The target is an NADPH flavin reductase from Actinomycetes, possibly one domain of it: MPRPVSAPTEEADIRPLMASFPSGVSVVTALDAHGTPRGMTCSSLASVALSPPTLVVCLRNGSPTLDAAVNSGRFALNLLHEEARSVSDLFASAVPDRFARADWRLPLGAGGPHLTEAAHATADCAVARTVVIGDHTAVFGEVLRVTVAESAPDPLLYGRRQYGSWSAAAARVPGASPVPAAASDGVGHGRG

The starting design is a 64-residue minibinder: MKRREVTFKLENRTVTFAFDERGDGVDDEAARAIKEFFTSLDDKDRAEFVKQAYKKYDEEVRAR

Predicted structure:
Amino acid sequence: MPRPVSAPTEEADIRPLMASFPSGVSVVTALDAHGTPRGMTCSSLASVALSPPTLVVCLRNGSPTLDAAVNSGRFALNLLHEEARSVSDLFASAVPDRFARADWRLPLGAGGPHLTEAAHATADCAVARTVVIGDHTAVFGEVLRVTVAESAPDPLLYGRRQYGSWSAAAARVPGASPVPAAASDGVGHGRG
Amino acid sequence: MKRREVTFKLENRTVTFAFDERGDGVDDEAARAIKEFFTSLDDKDRAEFVKQAYKKYDEEVRAR
Repeated sequence: MPRPVSAPTEEADIRPLMASFPSGVSVVTALDAHGTPRGMTCSSLASVALSPPTLVVCLRNGSPTLDAAVNSGRFALNLLHEEARSVSDLFASAVPDRFARADWRLPLGAGGPHLTEAAHATADCAVARTVVIGDHTAVFGEVLRVTVAESAPDPLLYGRRQYGSWSAAAARVPGASPVPAAASDGVGHGRG
Repeated sequence: MKRREVTFKLENRTVTFAFDERGDGVDDEAARAIKEFFTSLDDKDRAEFVKQAYKKYDEEVRAR
């Protein structure tokens, strides 16, 4: 039987799988040891536990945002709404004046800048634990505060290597309502 | 809701912020004022401000 010719043959390429798994889009923010705002776009968010309320984000090693979060023990998670595509791109870039180009606030106790105009929800987190895996670090954050935008704008989506919007995606679903009896997976899936 | 005041003592100045306590959000005007004050500080004062802010928040949030 022929072996696969790609080397190393033991490593699967996860990119096609992850491209097929649509997600929301977030920006993780923190303040570094000098009080300088740091931030990066991140879609590796998961809910981990309800008690204490815990989430995880995975950040690339060497990122100033990761360093700031670990050093301060705090970060903010900004869930972007569907009109904030440009903010997602800004914080995925290496542009040094990103925080001059984005609207932000600093509430008391914020784990980092709140991207108030771009986010439909923000969580302020304390770093509970970190785990280094290869070229990333999983950062487990205990959620200290959740802030939800009053207008409740629809979330920005990302999948198949492109942005989407909740409203456009929902309109493409046939008229049947998927009402699962007990569909809970810890990521906060709800009806609708 | 309830009004709160928080005072920060930095090397050469003292500043007090007043804000409404909220269960599901933050006082946006206070958060904006804090950001404007914070960005006016030099690096040393920014670092000290952040240190005090986390300590004060831990005392208030964790006391709840």

The site centres on a target loop running from Trp104 through Arg105, Leu106, Pro107 and Leu108 to Gly111. Nearby are the target's His34–Gly35 loop and its strand residues Leu31, Arg74, Leu144, Arg145 and Thr147. Nothing here is measured in a lab: structures and outcomes are all computed predictions.

## Variant 1

With Val6Leu in strand 1 plus Arg32Gln and Lys35Arg in helix 1, the modelled interface deteriorates sharply from the start. Originally, Val6 touches target Leu108, Arg32 sits by the like-charged target Arg105, and Lys35 lies along target Trp104 and Arg105. The variant has no reliable placement, and no single change can be blamed.

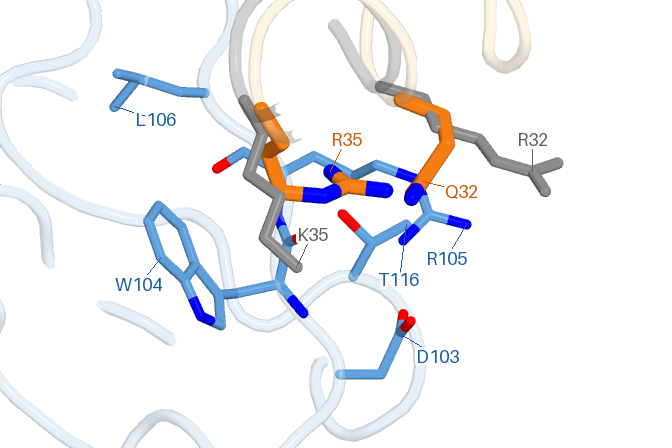
Lys35Arg and Arg32Gln, overlaid on the earlier pose near target Trp104 and Arg105, with old side chains gray, new ones orange and target residues blue. These views use one predicted model apiece and draw its polar contacts as dashes; a bond that most other predictions lack is treated as absent in the text.

## Variant 2

Ala31Gln, in helix 1, makes the modelled interface deteriorate badly. Ala31 rests on target Pro107 and forms a backbone hydrogen bond with target Leu106. Glutamine touches target Arg105 and Pro107, but that bond disappears, and binder Val26, Ile34 and Lys35 lose contacts too. The longer side chain probably crowds a close fit.

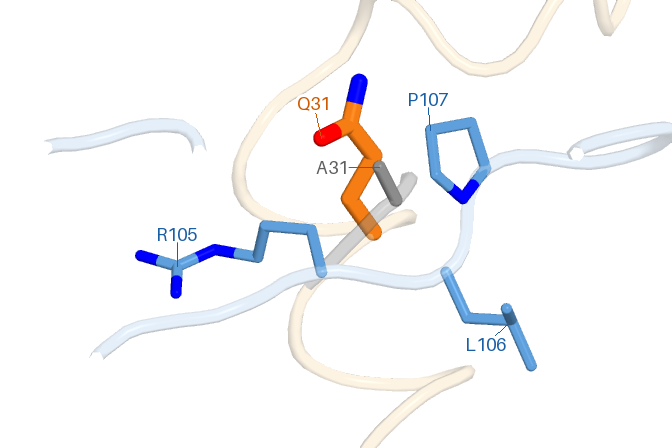
Ala31Gln beside target Arg105, Leu106 and Pro107.

## Variant 3

After Asp28Ala in helix 1, the modelled interface deteriorates severely. Alanine cannot replace aspartate's salt bridge with target Arg105, and the binder no longer docks convincingly, suggesting that this charge pair helps position the helix.

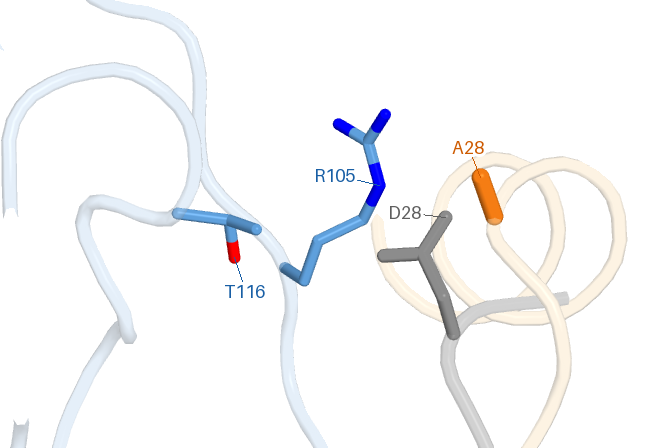
Asp28Ala, overlaid on the earlier pose near target Arg105 and Thr116.

## Variant 4

The change is Arg46Gln in helix 2, and the modelled interface deteriorates greatly. Arg46 lies against target Gly35; with the shorter, neutral glutamine, the binder's position becomes uncertain. Reach or charge may matter, though that contact hardly explains so large a loss.

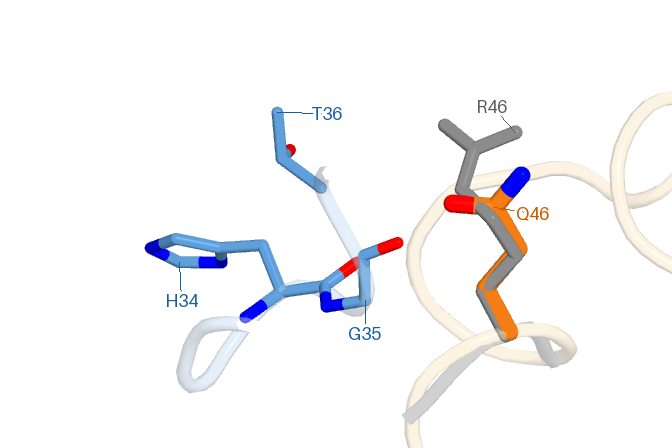
Arg46Gln, overlaid on the earlier pose near target His34, Gly35 and Thr36.

## Variant 5

Pairing Val26Glu with Asp28Glu causes the modelled interface to deteriorate steeply, leaving no dependable pose. Val26, in the loop before helix 1, sits against target Pro107, Arg145 and Thr147, where a charge may be costly to bury. Glu28 keeps its charge but may be too long for the salt bridge with target Arg105. Either could be responsible.

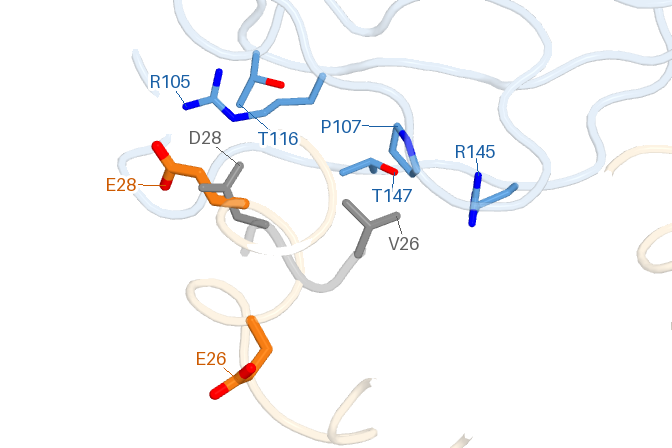
Val26Glu and Asp28Glu, overlaid on the earlier pose near target Arg105, Pro107, Arg145 and Thr147.

## Variant 6

With Tyr54Phe in helix 2, the modelled interface deteriorates. The ring still meets target Arg74, but removing the hydroxyl removes a hydrogen bond to the backbone of target Gly111, a plausible cause. Binder Arg32 also loses its packing against target Arg105.

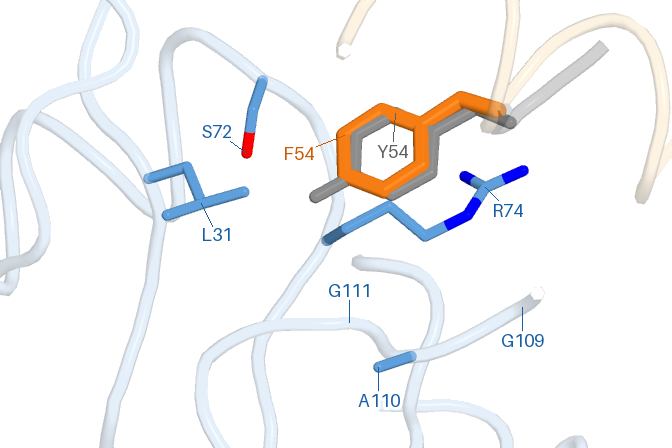
Tyr54Phe among target Arg74, Gly109 and Gly111.

## Variant 7

Phe8Tyr in strand 1 joins Ala47Gly and Tyr57Leu in helix 2, and the modelled interface deteriorates heavily. Residue 8 still contacts target Leu108, and residue 47 still only grazes target Ala33 and His34. Tyr57 spans target Gly109, Leu144 and Arg145, whereas leucine reaches only Gly109. That lost coverage is a likely contributor, though glycine may also loosen the helix.

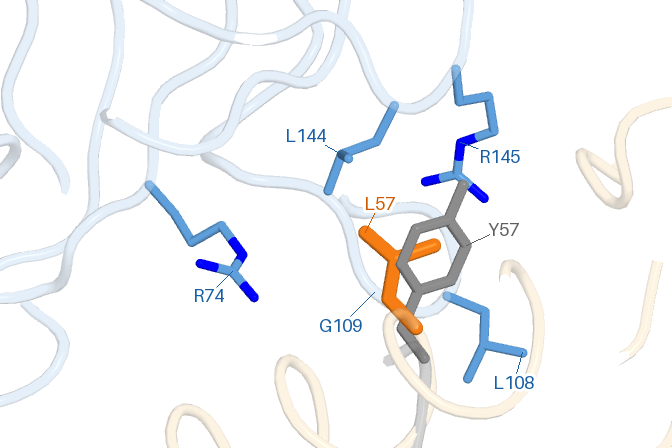
Tyr57Leu near target Gly109, Leu144 and Arg145.

## Variant 8

Tyr57Phe alone improves the modelled interface, and this variant replaces the start as the current lead. Phenylalanine keeps tyrosine's contacts with target Gly109, Leu144 and Arg145, while binder Val50 loses its contact with target Leu31. No new contact explains the gain; perhaps this patch suits an aromatic ring better without a polar hydroxyl.

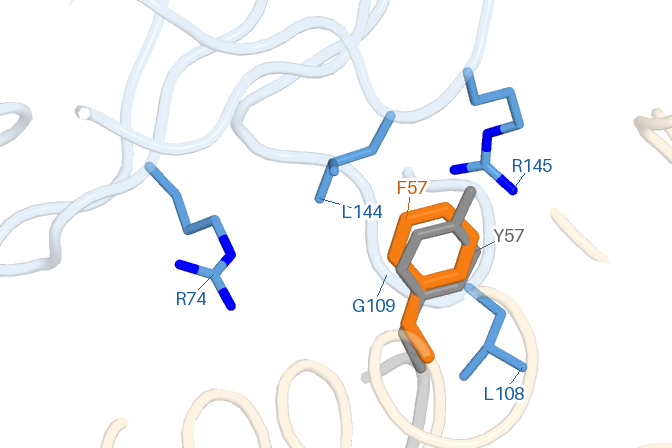
Tyr57Phe near target Gly109, Leu144 and Arg145.

## Variant 9

Adding Phe19Tyr in strand 2, Asp24Leu in the following loop and Glu60Met in helix 2 improves the modelled interface, so all three carry forward. Residue 19 stays on target Leu108, and Met60 now settles against that leucine, which glutamate only brushed. Unlike the unengaged Asp24, Leu24 hydrogen-bonds through its backbone to target Arg145.

Binder Gly25 and Arg64 also gain hydrogen bonds to the backbones of target Leu108 and Leu144, respectively. Replacing acids with nonpolar side chains may allow a closer fit, but no change is isolated.

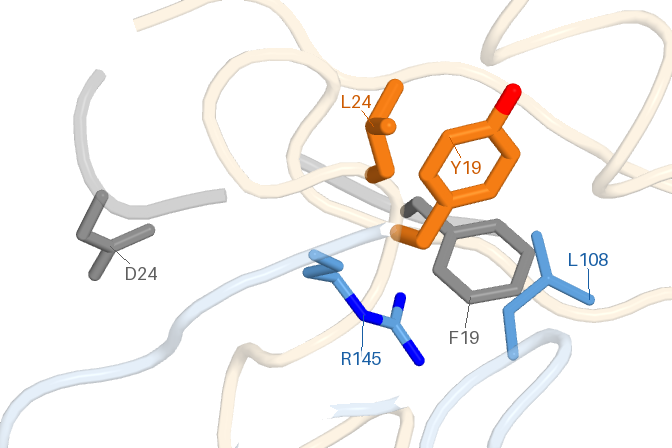
Phe19Tyr and Asp24Leu with target Leu108 and Arg145.

## Variant 10

When Ala31Gly, Arg32Lys and Tyr54Phe go into the current lead, the modelled interface deteriorates sharply. Gly31 keeps the backbone bond to target Leu106 but gives up alanine's packing against target Arg105 and Pro107. Lys32 scarcely reaches target Arg105, and Phe54 loses target Gly109. The hydrogen bonds from binder Gly25 and Arg64 also vanish, so the damage may be cumulative.

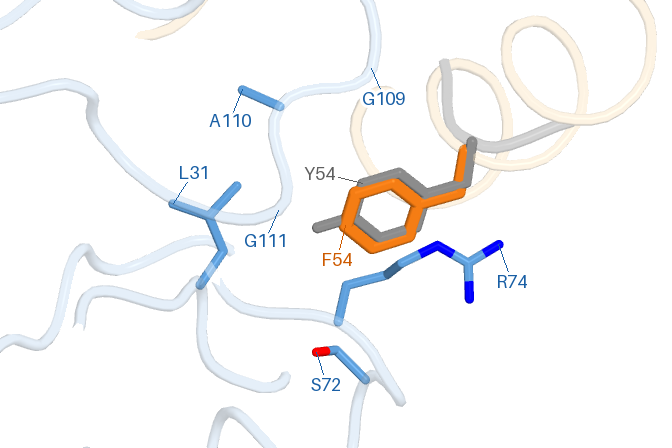
Tyr54Phe beside target Arg74, Gly109 and Gly111.

## Variant 11

Under Leu24Arg in the loop and Val61Ile in helix 2, the modelled interface deteriorates. Ile61 meets target Leu144 more fully than valine, but binder Arg64 loses its bond to that residue. Position 24 also loses its backbone bond to target Arg145, possibly because the two arginines repel.

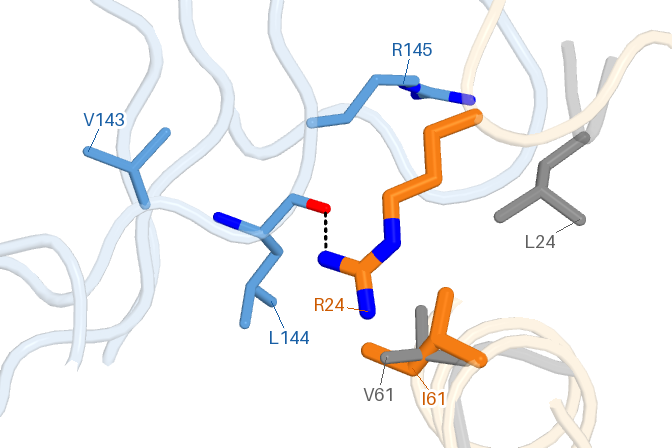
Leu24Arg and Val61Ile near target Leu144 and Arg145, with the old binder overlaid on the new pose.

## Variant 12

Phe38Lys in helix 1 and Asp58Thr in helix 2 make the modelled interface deteriorate drastically, with no trustworthy docking. Phe38 covers target Leu31, Gly35 and Leu106, a nonpolar patch that probably suits lysine poorly. Threonine, meanwhile, cannot reproduce Asp58's salt bridge with target Arg74. The two effects cannot be separated.

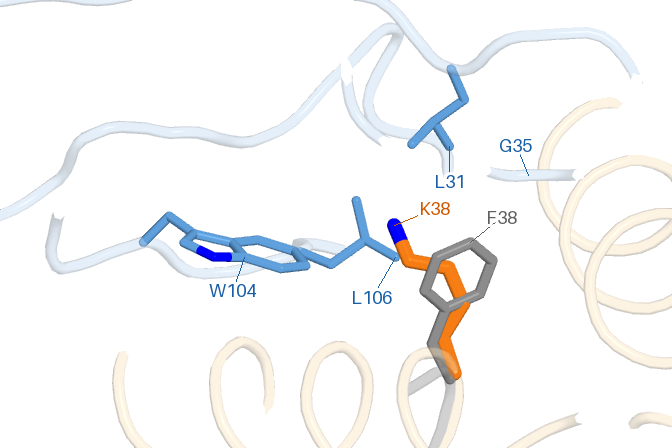
Phe38Lys, overlaid on the earlier pose among target Leu31, Gly35, Trp104 and Leu106.

## Variant 13

With Leu24Tyr, Gly25Phe and Lys35Gln, the modelled interface holds about level, and the current lead stays. Both new rings lie on target Pro107, while the loop's backbone bonds to target Arg145 and Leu108 move from binder positions 24 and 25 to 22 and 23. Gln35 keeps target Trp104 but loses Arg105, and binder Ala31 loses target Leu106 and Pro107. Gains and losses seem to cancel.

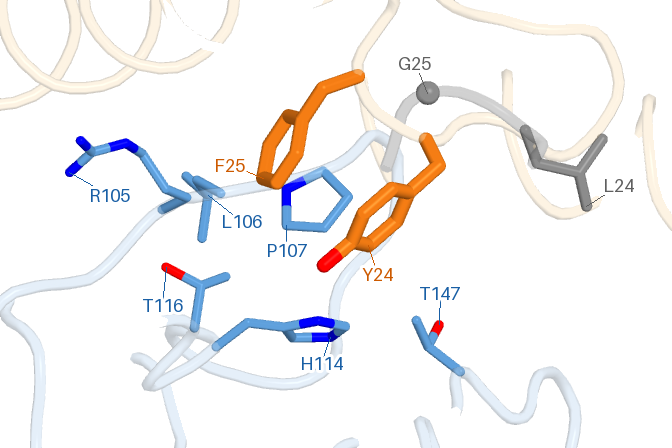
Leu24Tyr and Gly25Phe near target Arg105, Pro107 and Thr147, with the old binder overlaid on the new pose.

## Variant 14

The loop changes Arg22Asn and Gly25Pro improve the modelled interface, and both are kept. Arg22 has no stable contact, whereas Asn22 takes over Leu24's backbone bond to target Arg145. Binder Gly23 inherits Gly25's bond to target Leu108. Pro25 now rests on target Pro107, and binder Leu24 on target Pro107 and Thr147.

Proline may stiffen the loop in this arrangement, though its effect is not isolated. The gain comes despite binder Ala31 losing its bond to target Leu106.

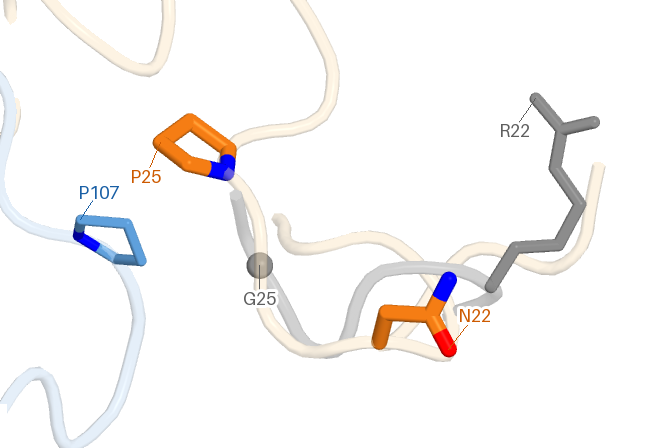
Gly25Pro and Arg22Asn with target Pro107, the old binder overlaid on the new pose.

## Variant 15

Following Gly23Ala and Arg46Lys, the modelled interface deteriorates greatly. The binder shifts: residue 23 bonds to target Arg145 instead of Leu108, and binder Asn22 and Leu24 lose their contacts. Lys46 still touches target Gly35 but lacks arginine's hydrogen bond to the backbone of target His34. The loop may need glycine's backbone freedom, and the loss at 46 echoes variant 4, so both changes could contribute.

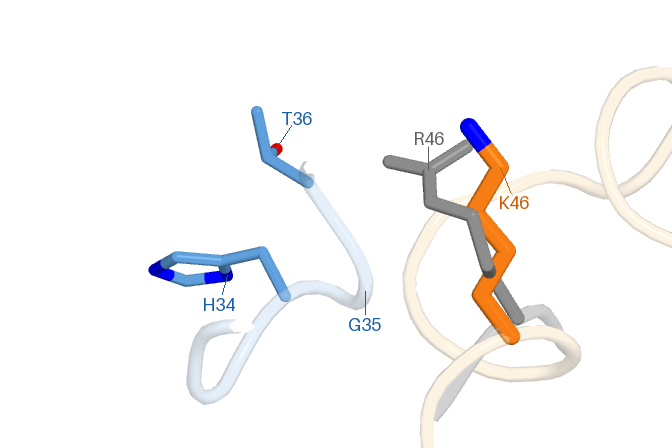
Arg46Lys beside target His34, Gly35 and Thr36.

## What the predictions favor

The best design overall is variant 14: MKRREVTFKLENRTVTFAYDENGLPVDDEAARAIKEFFTSLDDKDRAEFVKQAYKKFDEMVRAR

It carries Phe19Tyr, Arg22Asn, Asp24Leu, Gly25Pro, Tyr57Phe and Glu60Met, and its interface is confidently predicted and far better than the start's.

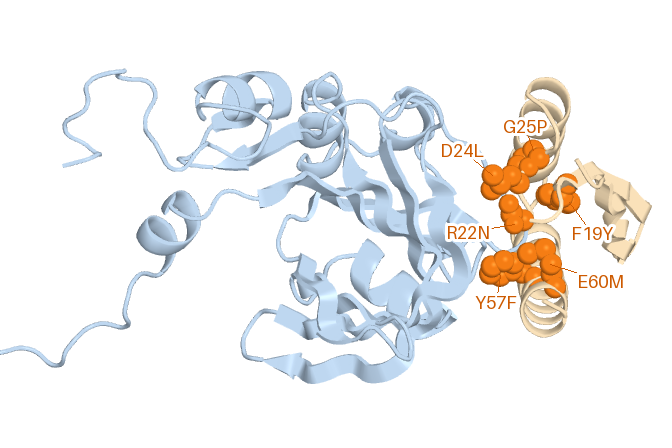
The final complex, with the target pale blue, the binder pale orange and side chains that differ from the start as orange spheres.

The predictions favor a binder that surrounds target Leu108 with hydrophobic and aromatic side chains, here Val6, Phe8, Tyr19 and Phe57, and places Phe38 against target Trp104 and Leu106. The favored binder loop, Asn22–Gly23–Leu24–Pro25, offers backbone bonds to target Arg145 and Leu108 and nonpolar cover for target Pro107.

Single changes give the clearest preferences: aspartate at binder position 28 facing target Arg105, arginine at 46 by target Gly35, small alanine at 31, tyrosine at 54 and phenylalanine at 57. Avoid neutralizing 28 or 46, or putting a long side chain at 31. Combined changes argue, less firmly, against placing charge at binder positions 24, 26 or 38, enlarging Gly23, dropping the ring at 57, or breaking Asp58's salt bridge with target Arg74.